Mutating a nanobody against a Kp4 domain protein

The target is a killer toxin Kp4 domain-containing protein.

Target sequence: MHYALAISALLSTASALGINCRGSGFCNINNASLNDVLTQAKQLVARGQGDHFWPEHVQIACASGQYGSICAFFQNGASGTTTRAIDLIQGIIDHGCTQCGSIPTNPGNNVDSGELTVNYVQNPCCNGNCYCPV

Starting nanobody, numbered sequentially rather than by an antibody scheme: EVQLVESGGGLVQPGGSLTLSCAASGSTSGIYIVAWYRQAPGKKRELVAGIFNDGRTFYMDSVKGRFTISRDNAKNSVYLQMNSLRAEDTAVYYCTALKISTNLPSGIEYWGQGTLVTVSS

A model of the two together, with the target as the first chain:
């Protein structure tokens, strides 16, 4: 019973989507800004880190809200440079997302084949609106 | 793994009360948020209430003042006291737990099977 419901919920919310504004249920009440994440990611380029390579699940940049932080990172097998992440974060914002969202990294518009996500995290890489150490 | 089992759902009259329980078992160390979601037929699942491991609580606006979330660490259980129930509270209620992960920045989310609450005359 538990595993069947969890499988259904996970498949319907995350694994079958193209570009989307979904995330943790805390995204709305936390109310951190996707634009602030983008601003912080751009600071990495200003520091000469545009070509820095970010592995899967390594946080890149963060913004804080009422209950913690949202941060950008690659997942579902994806990775990339800072400049690639910035383009993808801009894509999430251009889609109309404000607090959390995800965008596929590969053709086919399917986040299951790799994504950049901006989402609520358990332990942000840094405090406040900030970019992560390289 | 974490298993979550909800109980306490049932049929209740408008204005009545129910207490939902969520019992957690398995590797429960590292759970940092427990929350209740609900889903009415034909509607999107919505966050109802939650409790952080530090004791902070939150509620959706429509249930503030009527619902209270609490935790009993000795029983490894979280409770949702639902008072002044209305027809619009009719839904399947799901317990969820967010557990820290060394690998996944947003942690691991576990779900129970759900328990049905029906508010009807």
């Amino acid at each position: 019973m538990h595993y069947a419901l969890a499988i259904s919920a996970l498949l319907s919310t995350a694994s079958a989507l193209g570009i989307n504004c979904r995330g943790s249920g805390f995204c709305n009440i936390n109310n951190a800004s996707l634009n602030d994440v983008l601003t912080q990611a751009k600071q990495l380029v200003a520091r000469g880190q545009g070509d820095h390579f970010w592995p899967e699940h390594v946080q890149i940049a963060c913004a804080s809200g009422q209950y913690g932080s949202i941060c950008a990172f690659f997942q579902n097998g994806a990775s990339g440079t800072t400049t690639r992440a910035i383009d993808l974060i801009q894509g999430i914002i251009d889609h109309g997302c404000t607090q959390c969202g995800s965008i596929p990294t590969n053709p086919g518009n399917n986040v299951d084949s790799g994504e950049l996500t901006v989402n609520y995290v358990q332990n942000p890489c840094c405090n406040g609106n900030c970019y992560c150490p390289v | 793994e974490v298993q979550l089992v909800e109980s306490g759902g049932g049929l209740v009259q408008p204005g009545g009360s129910l207490t939902l329980s969520c019992a957690a078992s398995g590797s429960t160390s590292g759970i940092y948020i427990v929350a209740w979601y609900r889903q009415a037929p034909g509607k999107k699942r919505e966050l109802v209430a939650g409790i952080f491991n530090d004791g902070r609580t939150f509620y959706m606006d429509s249930v503030k003042g009527r619902f209270t979330i609490s935790r009993d660490n000795a029983k490894n259980s979280v409770y949702l006291q639902m008072n002044s129930l209305r027809a619009e509270d009719t839904a399947v209620y799901y317990c969820t737990a967010l557990k820290i992960s060394t690998n996944l920045p947003s942690g691991i989310e576990y779900w129970g099977q759900g328990t049905l609450v029906t508010v009807s005359s």

None of these binders has been made or tested, so every structure and binding effect described here is a prediction.

The first candidate carries I33→M in the binder's CDR1, where isoleucine rests against the target's F26. Would it bind better or worse than the reference, meaning the best design so far, which for now is the starting nanobody? Neither; it is predicted to bind about the same, and I33 stays. Methionine still meets F26, as does the binder's L47 now, so one sizeable nonpolar side chain seems able to stand in for another.

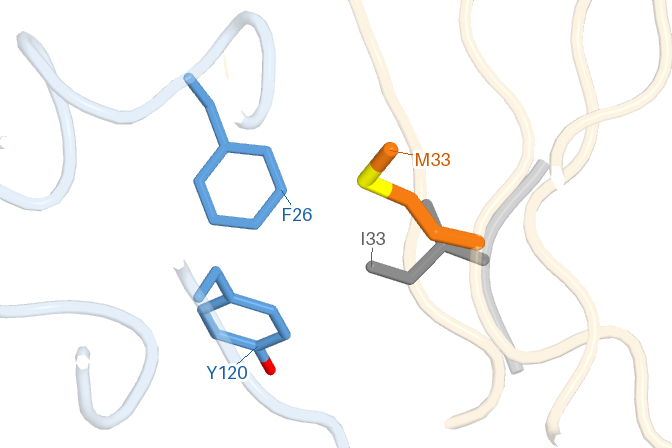
I33→M beside target F26 and Y120, with the old side chain gray, the new one orange and target residues blue. Here and below, any dashes link polar atoms that lie close in one sampled model; the text goes by what most predictions agree on, which may be fewer bonds.

In CDR3, the backbone of S101 hydrogen-bonds to the target's Q122. What's the binding outcome of S101→L? A predicted reduction, so serine stays. Leucine finds no lasting contact with the target, and the binder's P105 leaves target V121, although its L47 gains target F26. The mutation may alter how CDR3 lies against the target.

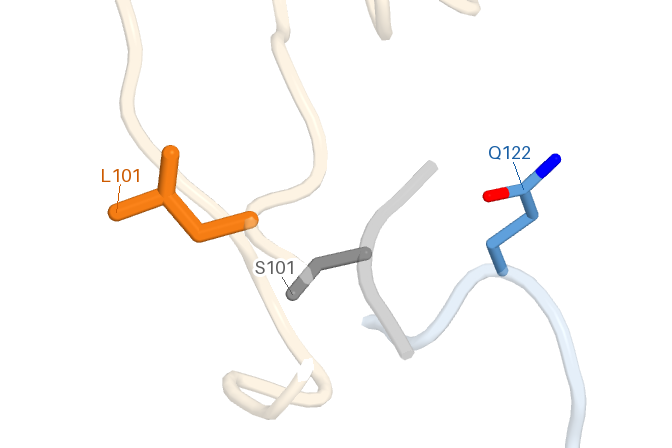
S101→L beside target Q122.

F52 in CDR2 leans on Y67, in a target loop. How does the F52→T candidate stack up against the reference on binding? Behind it, by prediction, and it is dropped. Threonine touches target F26 instead of Y67, while the binder's L47 picks up target G25. A small polar side chain probably cannot replace the broad surface that an aromatic ring offers to tyrosine.

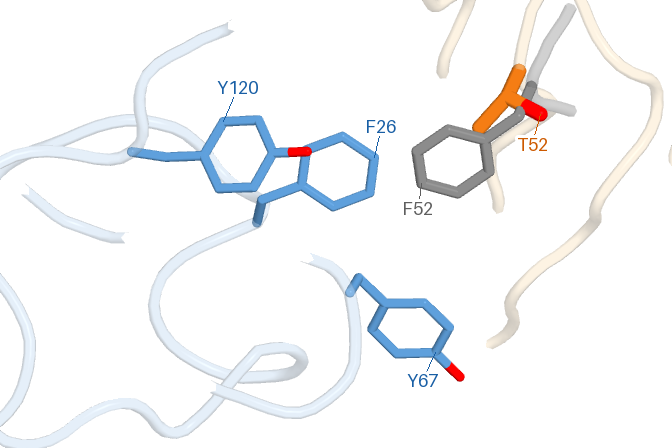
F52→T with target F26, Y67 and Y120.

Back at S101, with its backbone bond to target Q122, how's binding affected by S101→Y? In the prediction it isn't, really, and the reference stands. Tyrosine makes no stable contact, the binder's N103 loses its hydrogen bond to target H57, and its P105 loses both target V121 and a backbone bond to Q122. The contacts don't explain why tyrosine is tolerated when leucine is not.

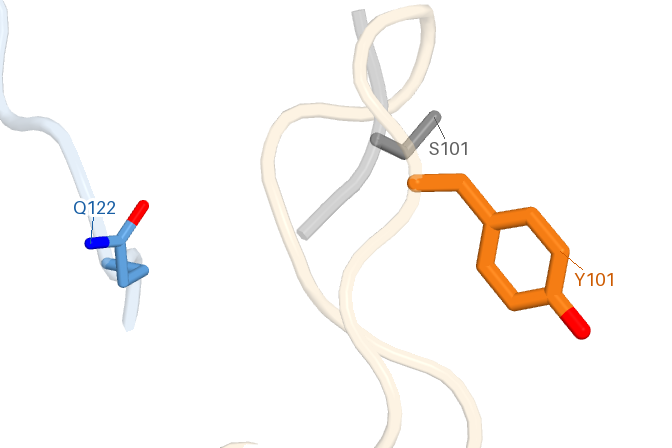
S101→Y beside target Q122.

G107 in CDR3 only grazes the target's Q122. How would you characterise the impact of G107→Q on the bound state? It is predicted to be strongly destabilised, and glycine stays. The candidate cannot be placed reliably on the target, so its contacts are unknown. Glycine may allow a backbone shape, or a close approach, that glutamine cannot match.

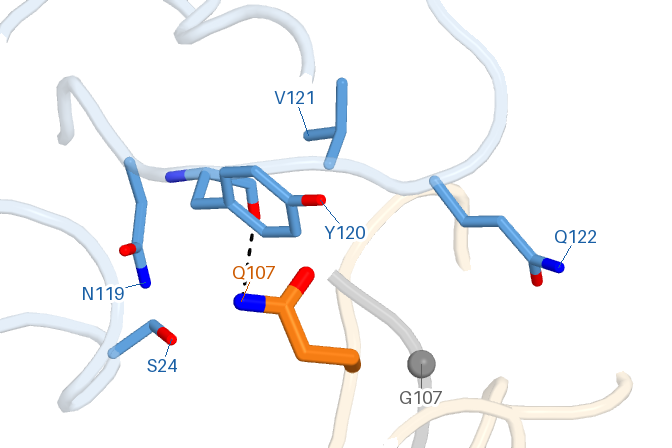
G107→Q with target S24, N119, Y120, V121 and Q122.

The neighbouring S106 hydrogen-bonds to the target's N119 and to the backbone of its Y120. Would the S106→P candidate bind better or worse than the reference? Far worse, by prediction, and it is set aside. No dependable bound arrangement emerges. Proline restricts the backbone and removes its amide hydrogen, which may matter more here than losing the serine hydroxyl.

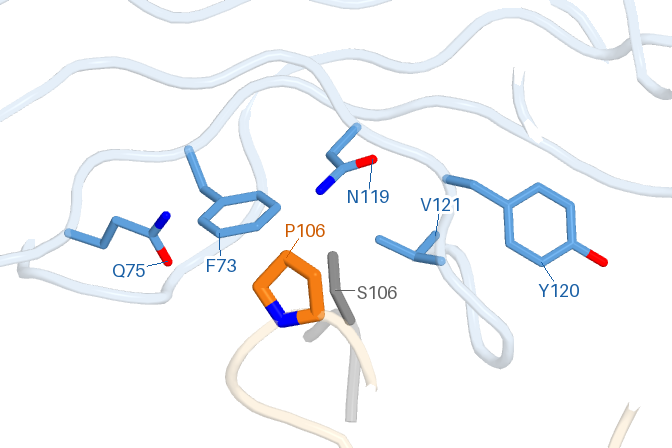
S106→P with target F73, Q75, N119, Y120 and V121.

P105 in CDR3 nestles against the target's H57, F73 and V121, and forms a backbone-to-backbone hydrogen bond with Q122. What's the binding outcome of P105→L? A large predicted reduction, so proline stays. The nanobody's position on the target becomes uncertain. Since leucine is also nonpolar, what counts is probably proline's compact shape and its hold on the loop's conformation.

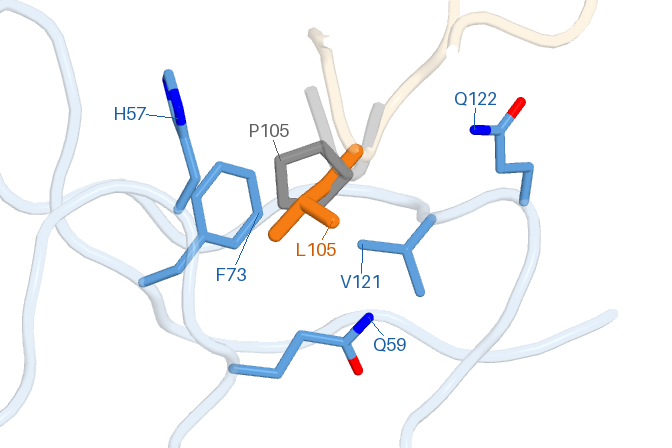
P105→L with target H57, Q59, F73, V121 and Q122.

S106→I replaces the serine that hydrogen-bonds to target N119 and Y120. How does this candidate stack up against the reference? Ahead of it in predicted binding, and it becomes the new reference. Isoleucine lies against F73 and N119, both in target strands. The serine's hydrogen bonds are gone, as is the one from the binder's N103 to target H57. Covering this surface with a nonpolar side chain seems worth more than polar bonds that must compete with water, provided the backbone is not constrained as it is by proline.

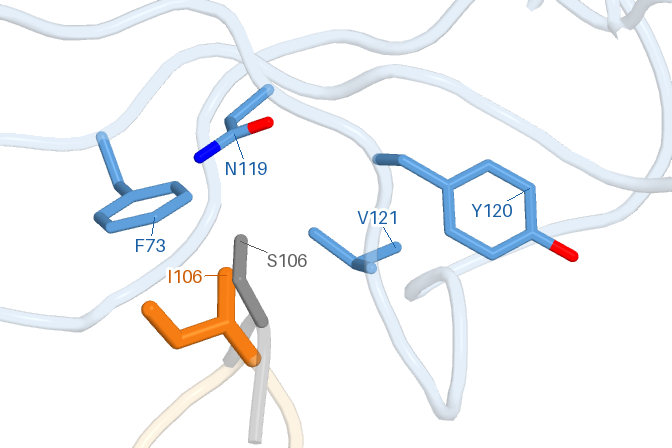
S106→I with target F73, N119, Y120 and V121.

With I106 carried forward, I100 in CDR3 makes only glancing contact with the target's Q122. How's binding affected by I100→L? Very negatively, in the prediction, and isoleucine stays. Leucine does sit against Q122, so the contacts don't account for the loss. One possibility is that isoleucine's branch close to the backbone helps shape CDR3.

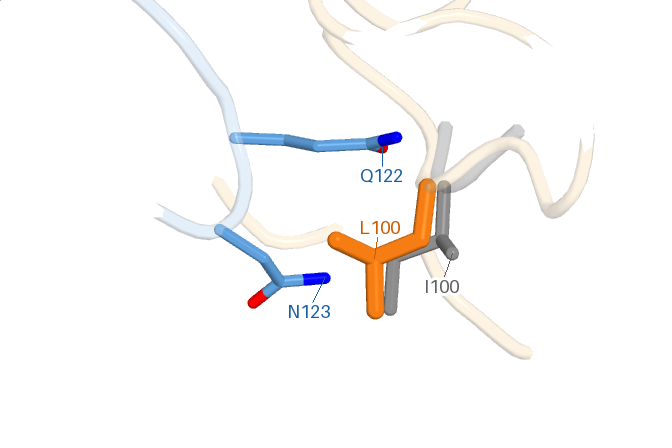
I100→L beside target Q122 and N123.

F52→W changes the CDR2 ring that rests on target Y67. How would you characterise its impact on the bound state? The modelled bound state is stabilised, and the reference now carries F52→W + S106→I. Tryptophan keeps Y67, reaches target F26 and hydrogen-bonds to target Y120, while the binder's F58 gives up its own contact with F26. The larger ring system probably suits this aromatic cluster because it spans more of it and brings an NH donor that phenylalanine lacks.

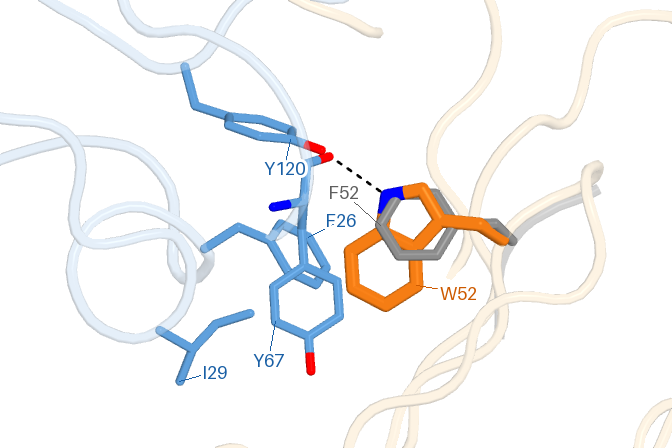
F52→W with target F26, I29, Y67 and Y120.

In this reference, I33 of CDR1 touches both F26 and Y120 on the target. Would the I33→A candidate bind better or worse? Far worse, by prediction, so I33 remains. Alanine retains F26 but no longer reaches Y120. Together with the tolerance of methionine in the starting design, this suggests that the position needs enough nonpolar bulk to fill the space beside those rings.

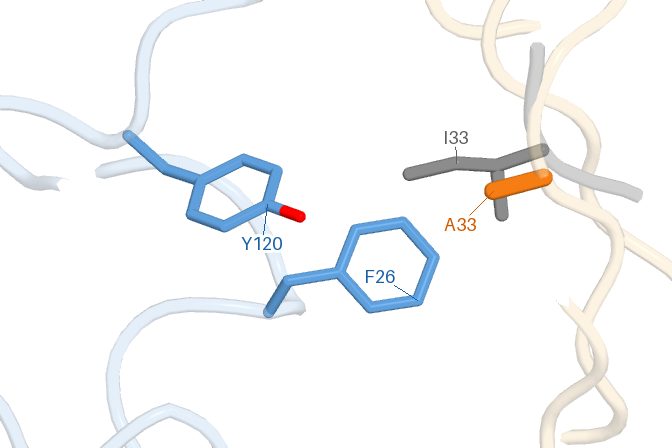
I33→A beside target F26 and Y120.

The binder's P105 now rests on target H57 and F73 and keeps its backbone bond to Q122. What's the binding outcome of P105→L with W52 and I106 in place? Again a large predicted reduction, and the reference is unchanged. As before, no trustworthy complex emerges, so the gains elsewhere do not appear to make proline dispensable.

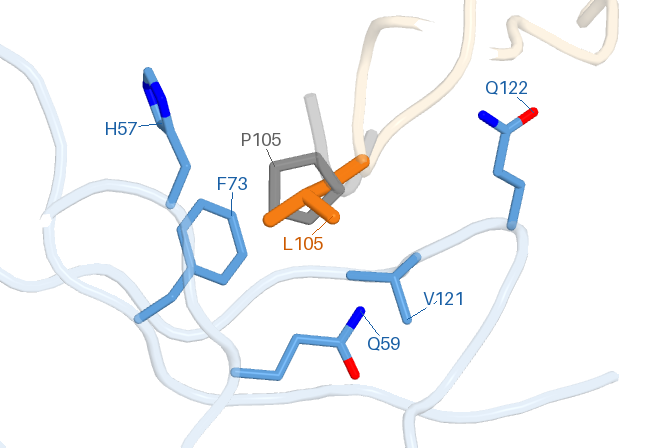
P105→L among target H57, Q59, F73, V121 and Q122.

The binder's W52 bridges target F26 and Y67 and hydrogen-bonds to Y120. How does the W52→T candidate stack up against the reference? Far behind it in predicted binding, so tryptophan stays. Threonine merely brushes Y67, and the binder's L47 loses F26. New hydrogen bonds run from the binder's Y37 and E109 to the backbone of target G25, and from E109 to target S24, but they apparently cannot make up for the missing ring. Both threonine candidates point to a need for aromatic bulk here.

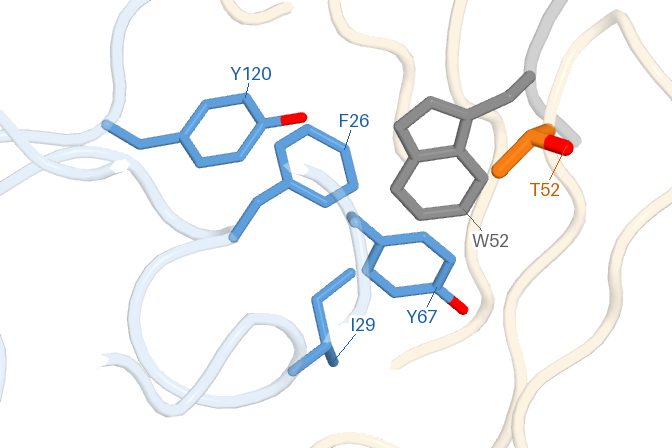
W52→T with target F26, I29, Y67 and Y120.

S101→T adds a methyl group to the CDR3 serine whose backbone bonds to target Q122. How's binding affected? Very negatively, by prediction, and serine stays. Threonine keeps that bond, so the contacts offer no explanation. Branching next to the backbone may strain the loop; size alone is an unlikely cause, since tyrosine is tolerated, albeit in the starting design.

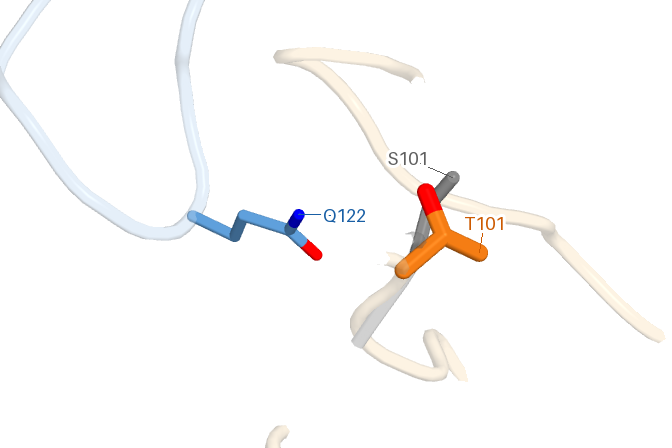
S101→T beside target Q122.

P105→Q puts a polar side chain where the binder's proline meets target H57 and F73 and bonds to Q122. How would you characterise its impact on the bound state? It is predicted to be greatly destabilised, and proline is retained. Glutamine keeps F73 and the Q122 bond, and adds hydrogen bonds to target Q59 and the backbone of H57. However, the nanobody shifts and its L104 loses H57. As with leucine, the likely cost is the loss of proline's rigid fit, which new hydrogen bonds do not repay.

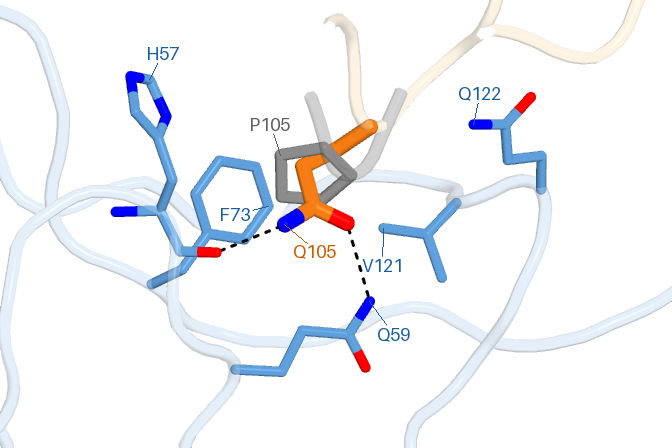
P105→Q with target H57, Q59, F73, V121 and Q122.

F58 in CDR2 lies across the target's I29 and Y67. Would the F58→R candidate bind better or worse than the reference? It is expected to bind far worse, and is dropped. Arginine touches the same residues, and the binder gains hydrogen bonds from Y37 to the target's G25 backbone and from E109 to its S24, plus contact between L98 and target Y120. Yet W52 loses its hydrogen bond to Y120. A flexible, charged side chain probably suits this largely nonpolar patch poorly and may unsettle the tryptophan.

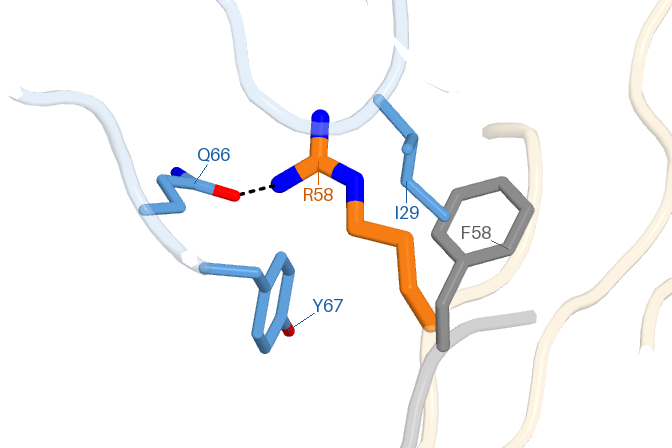
F58→R with target I29, Q66 and Y67.

A35 in CDR1 sits against F26, which projects from a target helix. What's the binding outcome of A35→V? A large predicted reduction, and alanine stays. The candidate has no well-defined placement on the target. A plausible reading is that valine's extra methyl groups crowd the space F26 needs.

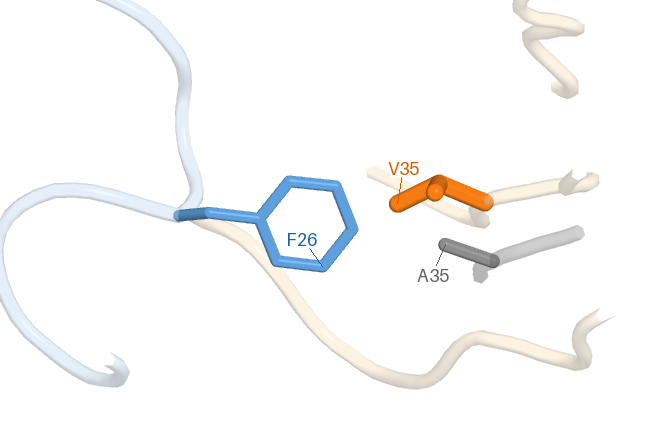
A35→V beside target F26.

R56 in CDR2 just skims the target's Q66, Y67 and G68. How does the R56→P candidate stack up against the reference? Far behind it in predicted binding, so arginine stays. Proline holds no consistent target contact, and the binder's W52 loses its hydrogen bond to target Y120. Proline may reshape CDR2 and misalign the tryptophan, which would explain how a peripheral position can matter so much.

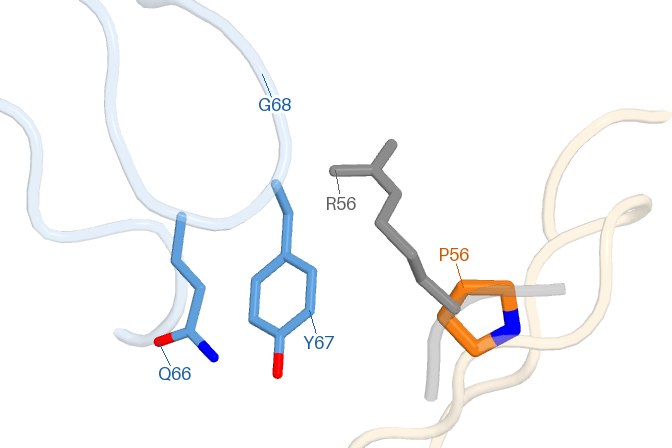
R56→P with target Q66, Y67 and G68.

The best design overall carries F52→W + S106→I. It is predicted to bind far better than the starting nanobody, and its interface is modelled with confidence.

Final sequence: EVQLVESGGGLVQPGGSLTLSCAASGSTSGIYIVAWYRQAPGKKRELVAGIWNDGRTFYMDSVKGRFTISRDNAKNSVYLQMNSLRAEDTAVYYCTALKISTNLPIGIEYWGQGTLVTVSS

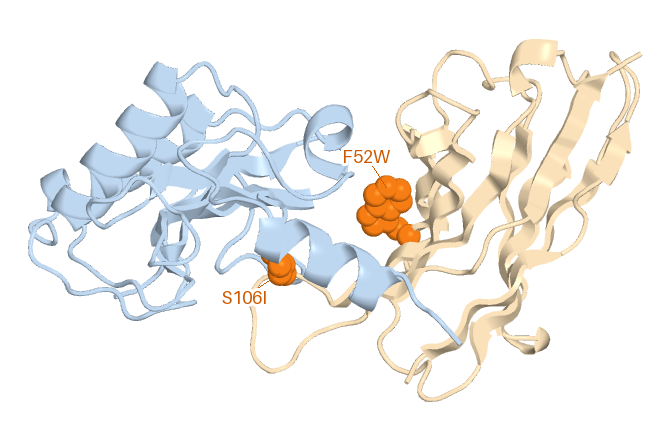
The whole final complex, with the target pale blue, the binder pale orange and the changed side chains, W52 and I106, as orange spheres.

The predictions favor a binder that covers the target's F26, I29, Y67 and Y120 with closely fitted nonpolar and aromatic side chains. Tryptophan is the best residue tried at binder position 52, combining a broad ring with a hydrogen bond to Y120. Around it, they favor phenylalanine over arginine at 58, a sizeable hydrophobic residue at 33 and a small one at 35, with the binder's L47 and L98 also enclosing F26.

Along the target's H57, F73 and N119 to Q122, the predictions favor a CDR3 with proline at 105 and nonpolar isoleucine at 106. In the final design, the backbones of binder residues 101, 104 and 105 hydrogen-bond to target Q122, while the binder's Y32 and I100 rest against it. I100, S101 and G107 are best kept, probably for the sake of the loop's shape.

The predictions argue against proline at binder position 56 or 106, small side chains at 33 or 52, extra bulk at 35 and replacement of P105. They also caution against trading a snug fit for more hydrogen bonds, and against assuming that a conservative mutation in CDR3 will be harmless.